A nanobody against a tetratricopeptide repeat protein

The surface covered by this nanobody is built from helices and short loops of a tetratricopeptide repeat protein from Burkholderiaceae. Like many protein surfaces, it mixes aliphatic side chains with polar and charged ones. The effects described here come from a model that predicts structures, and real binding may differ.

Target sequence: MESDRTYLDAYLNLGCLLSECGRYDDAIEVWCNALLENPDHHLLHFNLGVALEDSGRLEQALIAYRRSIELKHGFADAHFNAARIREELGQQTQAIRHYNAYRTLNRDG

Starting nanobody: QVQLQESGGGLVQAGGSLRLSCAASGTTLSRFPVGWYRQAPGKEREFVAAITVSGSTNYADSVKGRFTISRDNAKNTVYLQMNSLKPEDTAVYYCAVPVLPGSDADELLYWGQGTQVTVSS

Predicted complex (target, then binder):
């Protein structure tokens, strides 16, 4: 269900504006509400992951990026962001796997 | 452990009414927005209704004016009142809650097990 493209676009735009202003908790709330209306939309999970990461909630961000990848297996940006978090957490092997997936997906796409 | 259990489904004649309940344990529903969804055989799960922490509601166009979502914080329960039911409403109905932030949960969105609603003509 598209749930009207206008409503989803409005949620995405509002969440992005809030994140750009450093209002991460507000952006997360907006995207959680949008996620309830669109639970299988990979970009909503990705944007939620970005806001969680920017607010310092790295473990929750990884969960959101994983869900985004599960919903769209070839979503390279989610791999890149997950890799950066894994690297920041000192998890080099997992970071390298994500970076390799990112590079492969960008070459094919 | 966050657990959601839906109840209140069943067989009903077209034009009839049912009230579904979503009861939670391991979390306090009043702290989170809650959504209702449905999945008919052979179809993808679709959004039905949601209620925010502040009490604002949103509905899929196909159910507006017929379905009402509400919450009873004292009972830690969210309801879906379904009136003027149609055969097209036949589905398994699920509730879900995003347990954020500060949660140690290993999921962002928790789902119930579902309750069957069958509307006969």
């Amino acid at each position: 269900m598209e749930s009207d493209r206008t409503y989803l676009d409005a949620y995405l735009n509002l969440g992005c504006l809030l994140s750009e202003c450093g209002r991460y908790d507000d952006a997360i709330e907006v995207w959680c509400n949008a996620l309830l209306e669109n639970p299988d939309h990979h970009l909503l999970h990705f944007n939620l992951g970005v806001a969680l990461e920017d607010s310092g909630r790295l473990e929750q961000a990884l969960i959101a990026y994983r869900r985004s990848i599960e919903l769209k297996h070839g979503f390279a940006d989610a791999h890149f962001n997950a890799a950066r978090i894994r690297e920041e957490l000192g998890q080099q092997t997992q970071a390298i796997r994500h970076y390799n997936a990112y590079r492969t997906l960008n070459r094919d796409g | 452990q966050v657990q959601l259990q839906e109840s209140g489904g069943g067989l009903v004649q077209a034009g009839g009414s049912l009230r579904l309940s979503c009861a939670a344990s391991g979390t306090t529903l009043s702290r989170f927005p809650v959504g209702w969804y449905r999945q008919a055989p052979g179809k993808e799960r679709e959004f039905v209704a949601a209620i925010t922490v502040s009490g604002s509601t949103n509905y899929a166009d196909s159910v507006k004016g017929r379905f009402t979502i509400s919450r009873d914080n004292a009972k830690n329960t969210v309801y879906l009142q379904m009136n003027s039911l149609k055969p097209e409403d036949t589905a398994v109905y699920y509730c879900a809650v995003p347990v954020l932030p500060g949660s140690d949960a290993d999921e962002l969105l928790y789902w119930g097990q579902g309750t069957q609603v069958t509307v006969s003509s």

On the target, the helical part of the site includes C32, N33, L35, L36, E37, H45, L48, L52, Q60, I63, A64, R66 and R67, while P39 and D40 lie in a loop. Nanobody residues are numbered sequentially, without an antibody numbering scheme, and every substitution is in the nanobody. The starting design has no reliably predicted position on the target and serves as the best design so far until a variant surpasses it.

1. L100M+E107N, both in CDR3, is computed to be unfavorable. A branched hydrophobic side chain becomes a flexible thioether, and an acid becomes a shorter, neutral amide. Neither the parent nor the variant docks convincingly, so contacts cannot explain the difference.

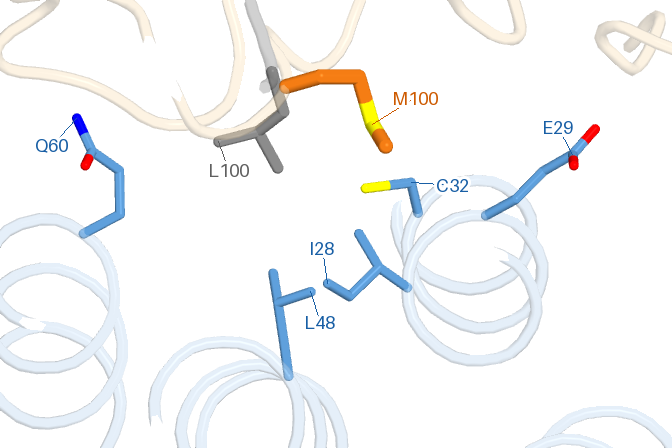
L100M near target I28, C32, L48 and Q60, with the old side chain in gray, the new one in orange and target residues in blue. Each close-up shows one of several predicted models, with close polar atoms joined by dashes; the text follows the consensus of the predictions, so the two can differ.

2. G35Y+P98Y+P101H is predicted to diminish binding. It puts a large ring in place of a CDR1 glycine and removes two prolines that restrict the CDR3 backbone. The placement remains uncertain, and no single substitution can be blamed.

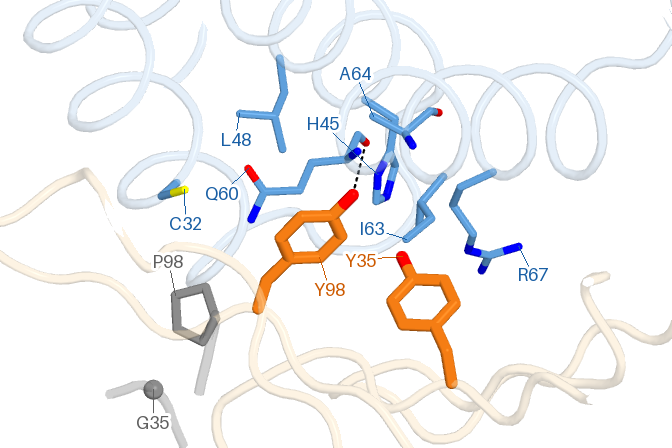
P98Y and G35Y with target C32, H45, L48, I63 and R67.

3. With P33K in CDR1, predicted affinity is lower. Lysine brings a long, positively charged chain where proline has a compact ring. Losing the ring's constraint may matter, but there is no dependable pose in which to check.

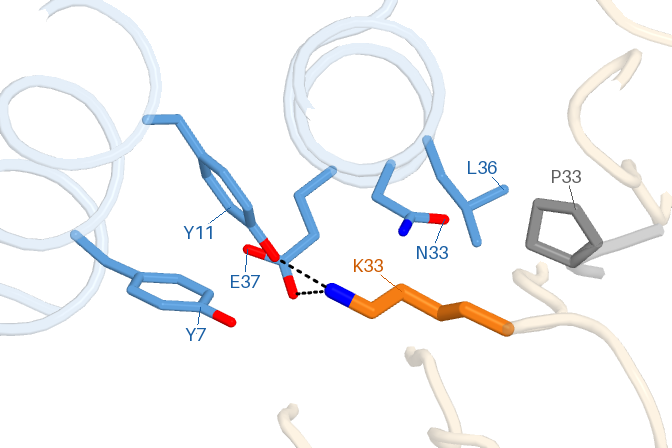
P33K with target Y7, Y11, N33, L36 and E37.

4. The A96Q+P101I+L109I variant is expected to be a weaker binder. Its three CDR3 substitutions add polar bulk at the base of the loop and introduce two beta-branched side chains, which tend to prefer an extended backbone. The binding mode is still unresolved and offers no explanation.

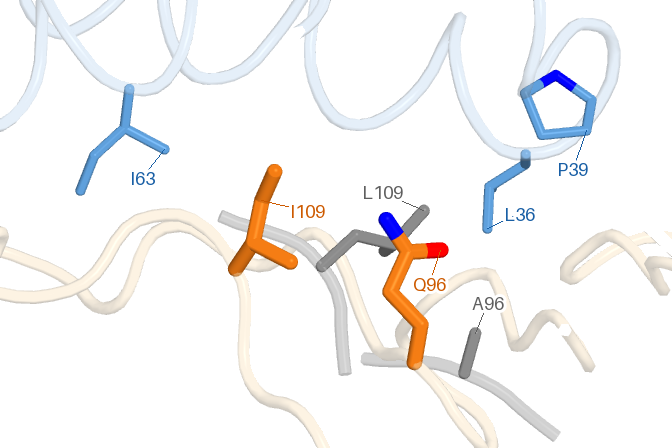
L109I and A96Q with target L36, P39 and I63.

5. S103Y+E107F is predicted to be damaging. CDR3 trades a small hydroxyl side chain and a negative charge for two aromatic rings. Such rings can bury much surface, but no trustworthy interface forms around them here.

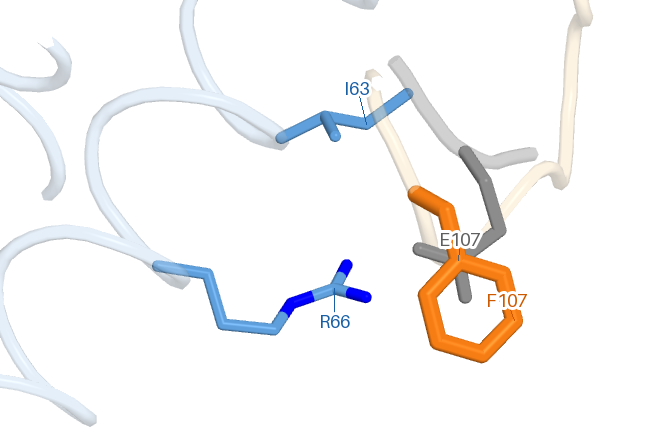
E107F beside target I63 and R66.

6. P33E+G35F in CDR1, together with N58K in CDR2, is computed to be unfavorable. The variant gains an acid, a base and a bulky hydrophobic group at once. Its orientation on the target is undetermined, and the three effects cannot be separated.

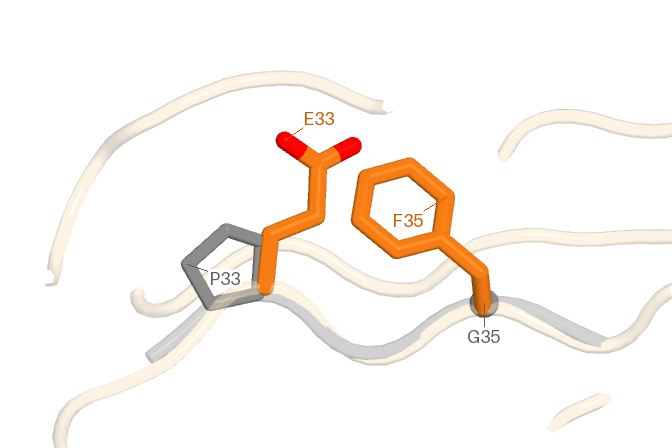
P33E and G35F, with the old binder overlaid on the new pose and no target residue near enough to draw.

7. Predicted affinity falls with L108D. This single substitution turns a hydrophobic CDR3 side chain into a short carboxylate, which is costly to bury without a partner. That is a possible reason only, since neither design has a settled pose.

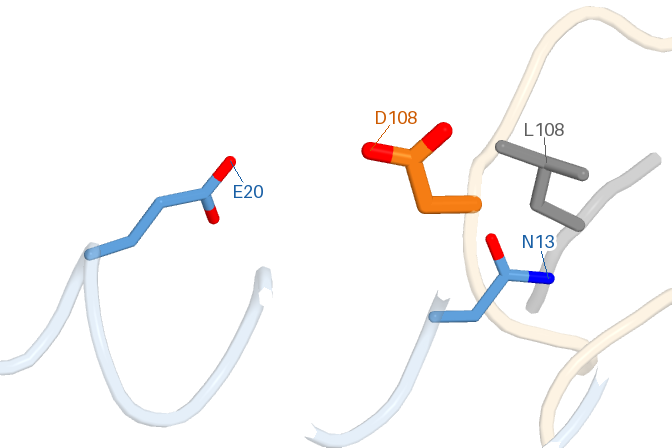
L108D near target N13 and E20, with the old binder overlaid on the new pose.

8. G35V in CDR1 is expected to give a weaker binder. Valine is smaller than the tyrosine and phenylalanine tried here, and this time the substitution stands alone. Position 35 may tolerate added bulk poorly, although no reliable contacts support that reading.

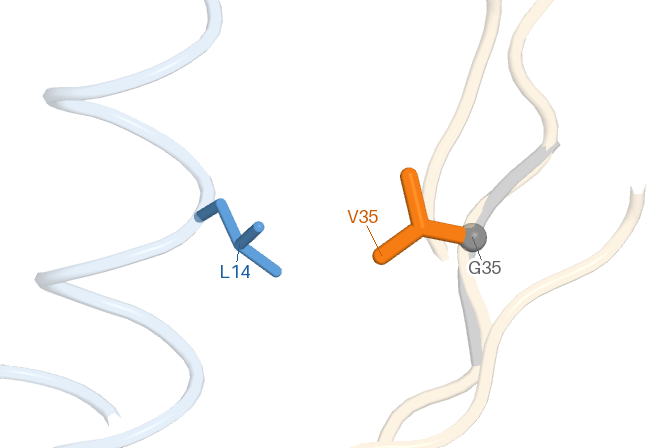
G35V near target L14, with the old binder overlaid on the new pose.

9. P101R is predicted to diminish binding. Arginine frees the CDR3 backbone and adds positive charge, and the docking stays ambiguous. Histidine, isoleucine and arginine have now all appeared here in poorer variants, which hints at a role for proline's rigidity. The starting sequence remains the best design so far.

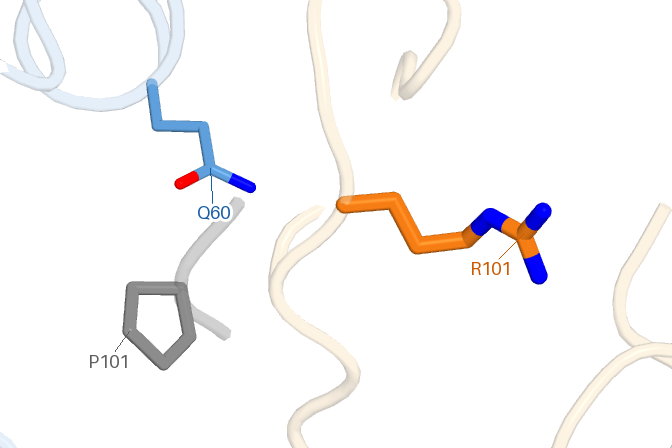
P101R near target Q60, with the old binder overlaid on the new pose.

10. E107D in CDR3 is predicted to be advantageous. The nanobody now takes up a defined position, with D107 forming a salt bridge to target R67. Aspartate has the same charge as glutamate but one methylene less, so it may hold its carboxylate at a better distance and with less freedom to move. The asparagine and phenylalanine tried earlier offer no such charge. This variant becomes the best design so far.

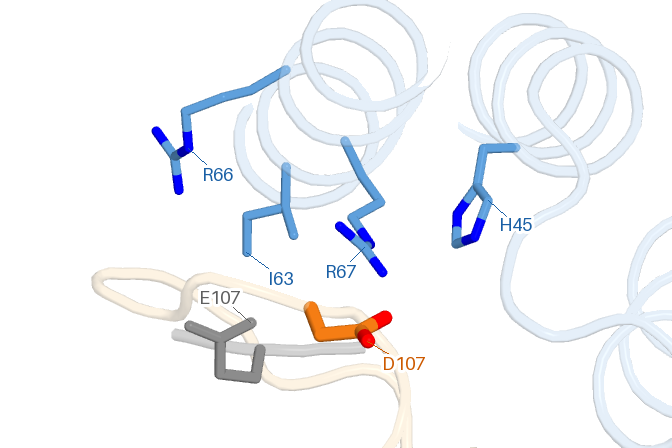
E107D with target H45, I63, R66 and R67.

11. L108Y, made on the D107 background, is computed to be unfavorable. The CDR3 leucine nestles among target L48, L52, Q60, I63 and A64, a largely aliphatic patch, and with tyrosine the well-defined pose is lost. A rigid ring with a polar tip probably fits this patch less well. The earlier result with aspartate also fits a preference for an aliphatic side chain.

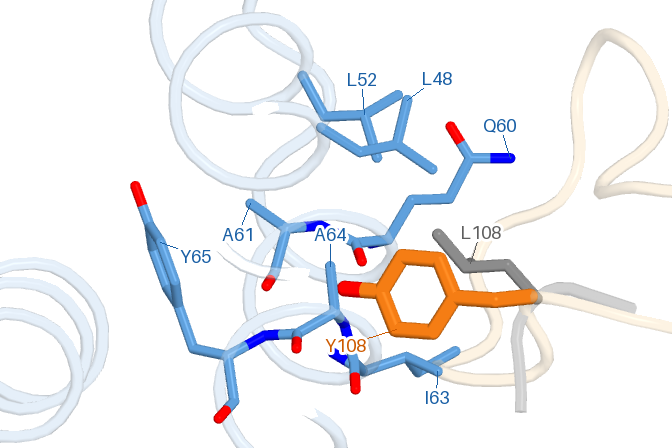
L108Y among target L48, L52, Q60, I63 and A64, with the variant overlaid on the earlier design's pose.

12. D107S is predicted to be damaging. Serine cannot replace the salt bridge between D107 and target R67, and the placement becomes uncertain again. Since the longer glutamate also fares worse than aspartate, this position appears to need both negative charge and the appropriate reach.

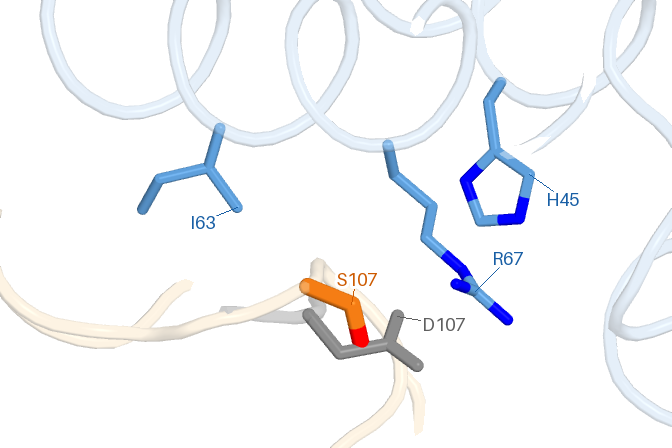
D107S with target H45, I63 and R67.

13. V34R+G102S is expected to be a much weaker binder. Beforehand, V34 in CDR1 only grazes target L36, and G102 in CDR3 lies at the fringe of target E59 and Q60. Afterwards no clear pose survives. Such light contacts do not account for so large a loss. Arginine may disrupt the nanobody's own packing, or the loop may depend on glycine's flexibility.

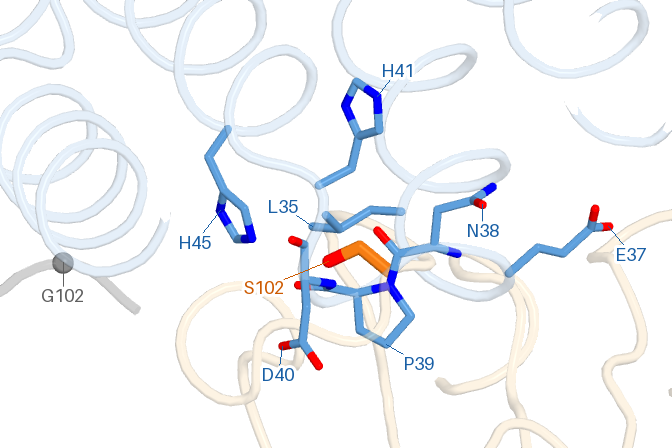
G102S with target L35, E37, P39, D40 and H45, the variant being overlaid on the earlier design's pose.

14. A50Y+P98F is predicted to boost binding greatly. In CDR2, A50 has no consistent partner, whereas Y50 rests against target L36 and E37. In CDR3, P98 meets target C32 and L36, while F98 spreads over L35, L36 and P39. The two rings thus share target L36, plausibly shielding this hydrophobic stretch more fully, though neither is tested alone. Tyrosine at 98 was part of a poorer variant, but with different companions and E107 still present.

The pose also shifts. D107 gains a salt bridge to target R66, and L109 comes to lie against target R67. In exchange, N58 loses its packing against target E37, L100 its backbone hydrogen bond to target Q60, and L108 its contact with target L48. Both substitutions join D107 in the best design so far.

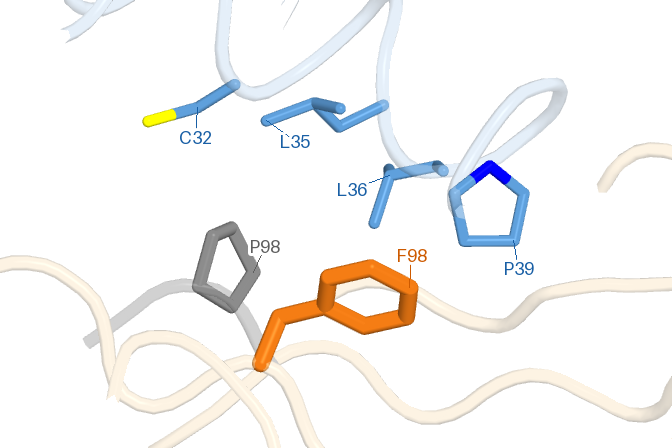
P98F with target C32, L35, L36 and P39.

15. With F32Y+T52R+L100G, predicted affinity is higher. In CDR2, R52 reaches target N33 and forms a hydrogen bond, where the shorter threonine has no lasting contact. Position 32 in CDR1 stays clear of the target with either ring. In CDR3, G100 gives up leucine's contacts with target C32 and L48, while neighboring P101 gains one with target L52. The new hydrogen bond and a more pliable loop may outweigh the lost packing, but the credit cannot be divided. All three are carried into the best design so far.

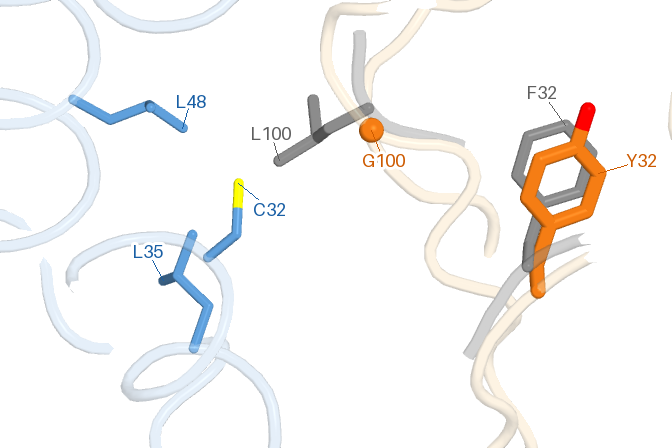
L100G and F32Y with target C32, L35 and L48.

16. F98N+L108Y+L109Y, all in CDR3, is computed to be strongly unfavorable. N98 only brushes target C32, L35 and L36, in place of phenylalanine's close fit over L35, L36 and P39. Y108 keeps the leucine's contacts with target I63 and A64, adds H45, L48 and R67, and hydrogen bonds to H45. Y109, replacing a leucine that leans on target R67, touches L35 and P39 and hydrogen bonds to the backbone of L35, with a further backbone hydrogen bond to R67.

A richer set of contacts therefore does not ensure higher predicted affinity. Uncovering the hydrophobic stretch under F98 is a likely cost, but L108Y is also unfavorable on its own in variant 11, so the loss may be shared.

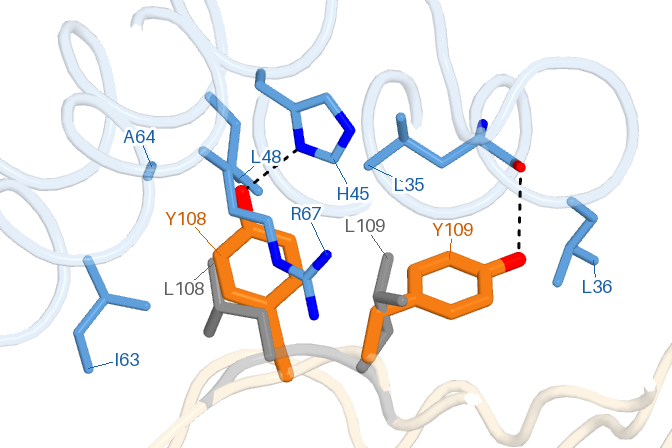
L108Y and L109Y with target L35, L36, H45, L48, I63, A64 and R67.

The best design overall is variant 15, which carries F32Y+A50Y+T52R+P98F+L100G+E107D. It has a confidently modelled interface and is expected to be a much stronger binder than the start.

Final nanobody: QVQLQESGGGLVQAGGSLRLSCAASGTTLSRYPVGWYRQAPGKEREFVAYIRVSGSTNYADSVKGRFTISRDNAKNTVYLQMNSLKPEDTAVYYCAVFVGPGSDADDLLYWGQGTQVTVSS

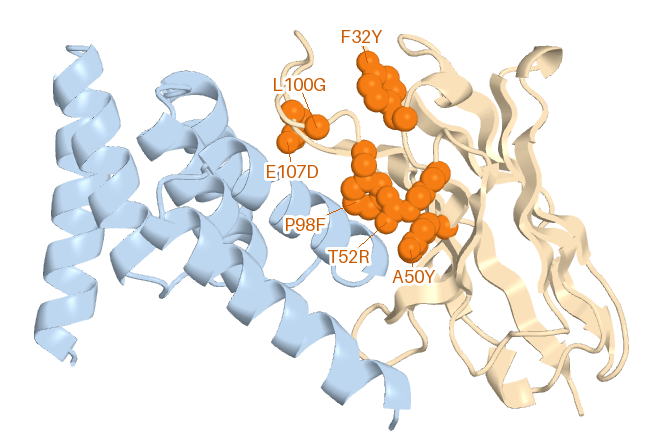
The whole final complex, with the target in pale blue, the nanobody in pale orange and the side chains that differ from the start as orange spheres.

For this target, the predictions favor a short acid at nanobody position 107, paired with target R66 and R67. This is the best-isolated preference, since both glutamate and serine do worse. They also favor aromatic cover of target L35, L36 and P39, supplied by Y50 and F98 as a pair and surrounded by nanobody P33 and the framework residues Y37 and W111. Leucine suits position 108, against target I63 and A64, and proline suits position 101, where it touches target C32 and L52 and makes a backbone hydrogen bond to Q60.

Polar pairings complete the modelled interface, though none is tested in isolation: nanobody R52 with target N33, N58 with target E37, framework R45 with target D40, and Y37 with the backbone of target L36. The predictions argue against losing the charge at 107, placing aspartate or tyrosine at 108, replacing P33 or P101, and enlarging G35. On evidence from combined substitutions only, they also discourage a small polar residue at 98 and changing V34 and G102 together.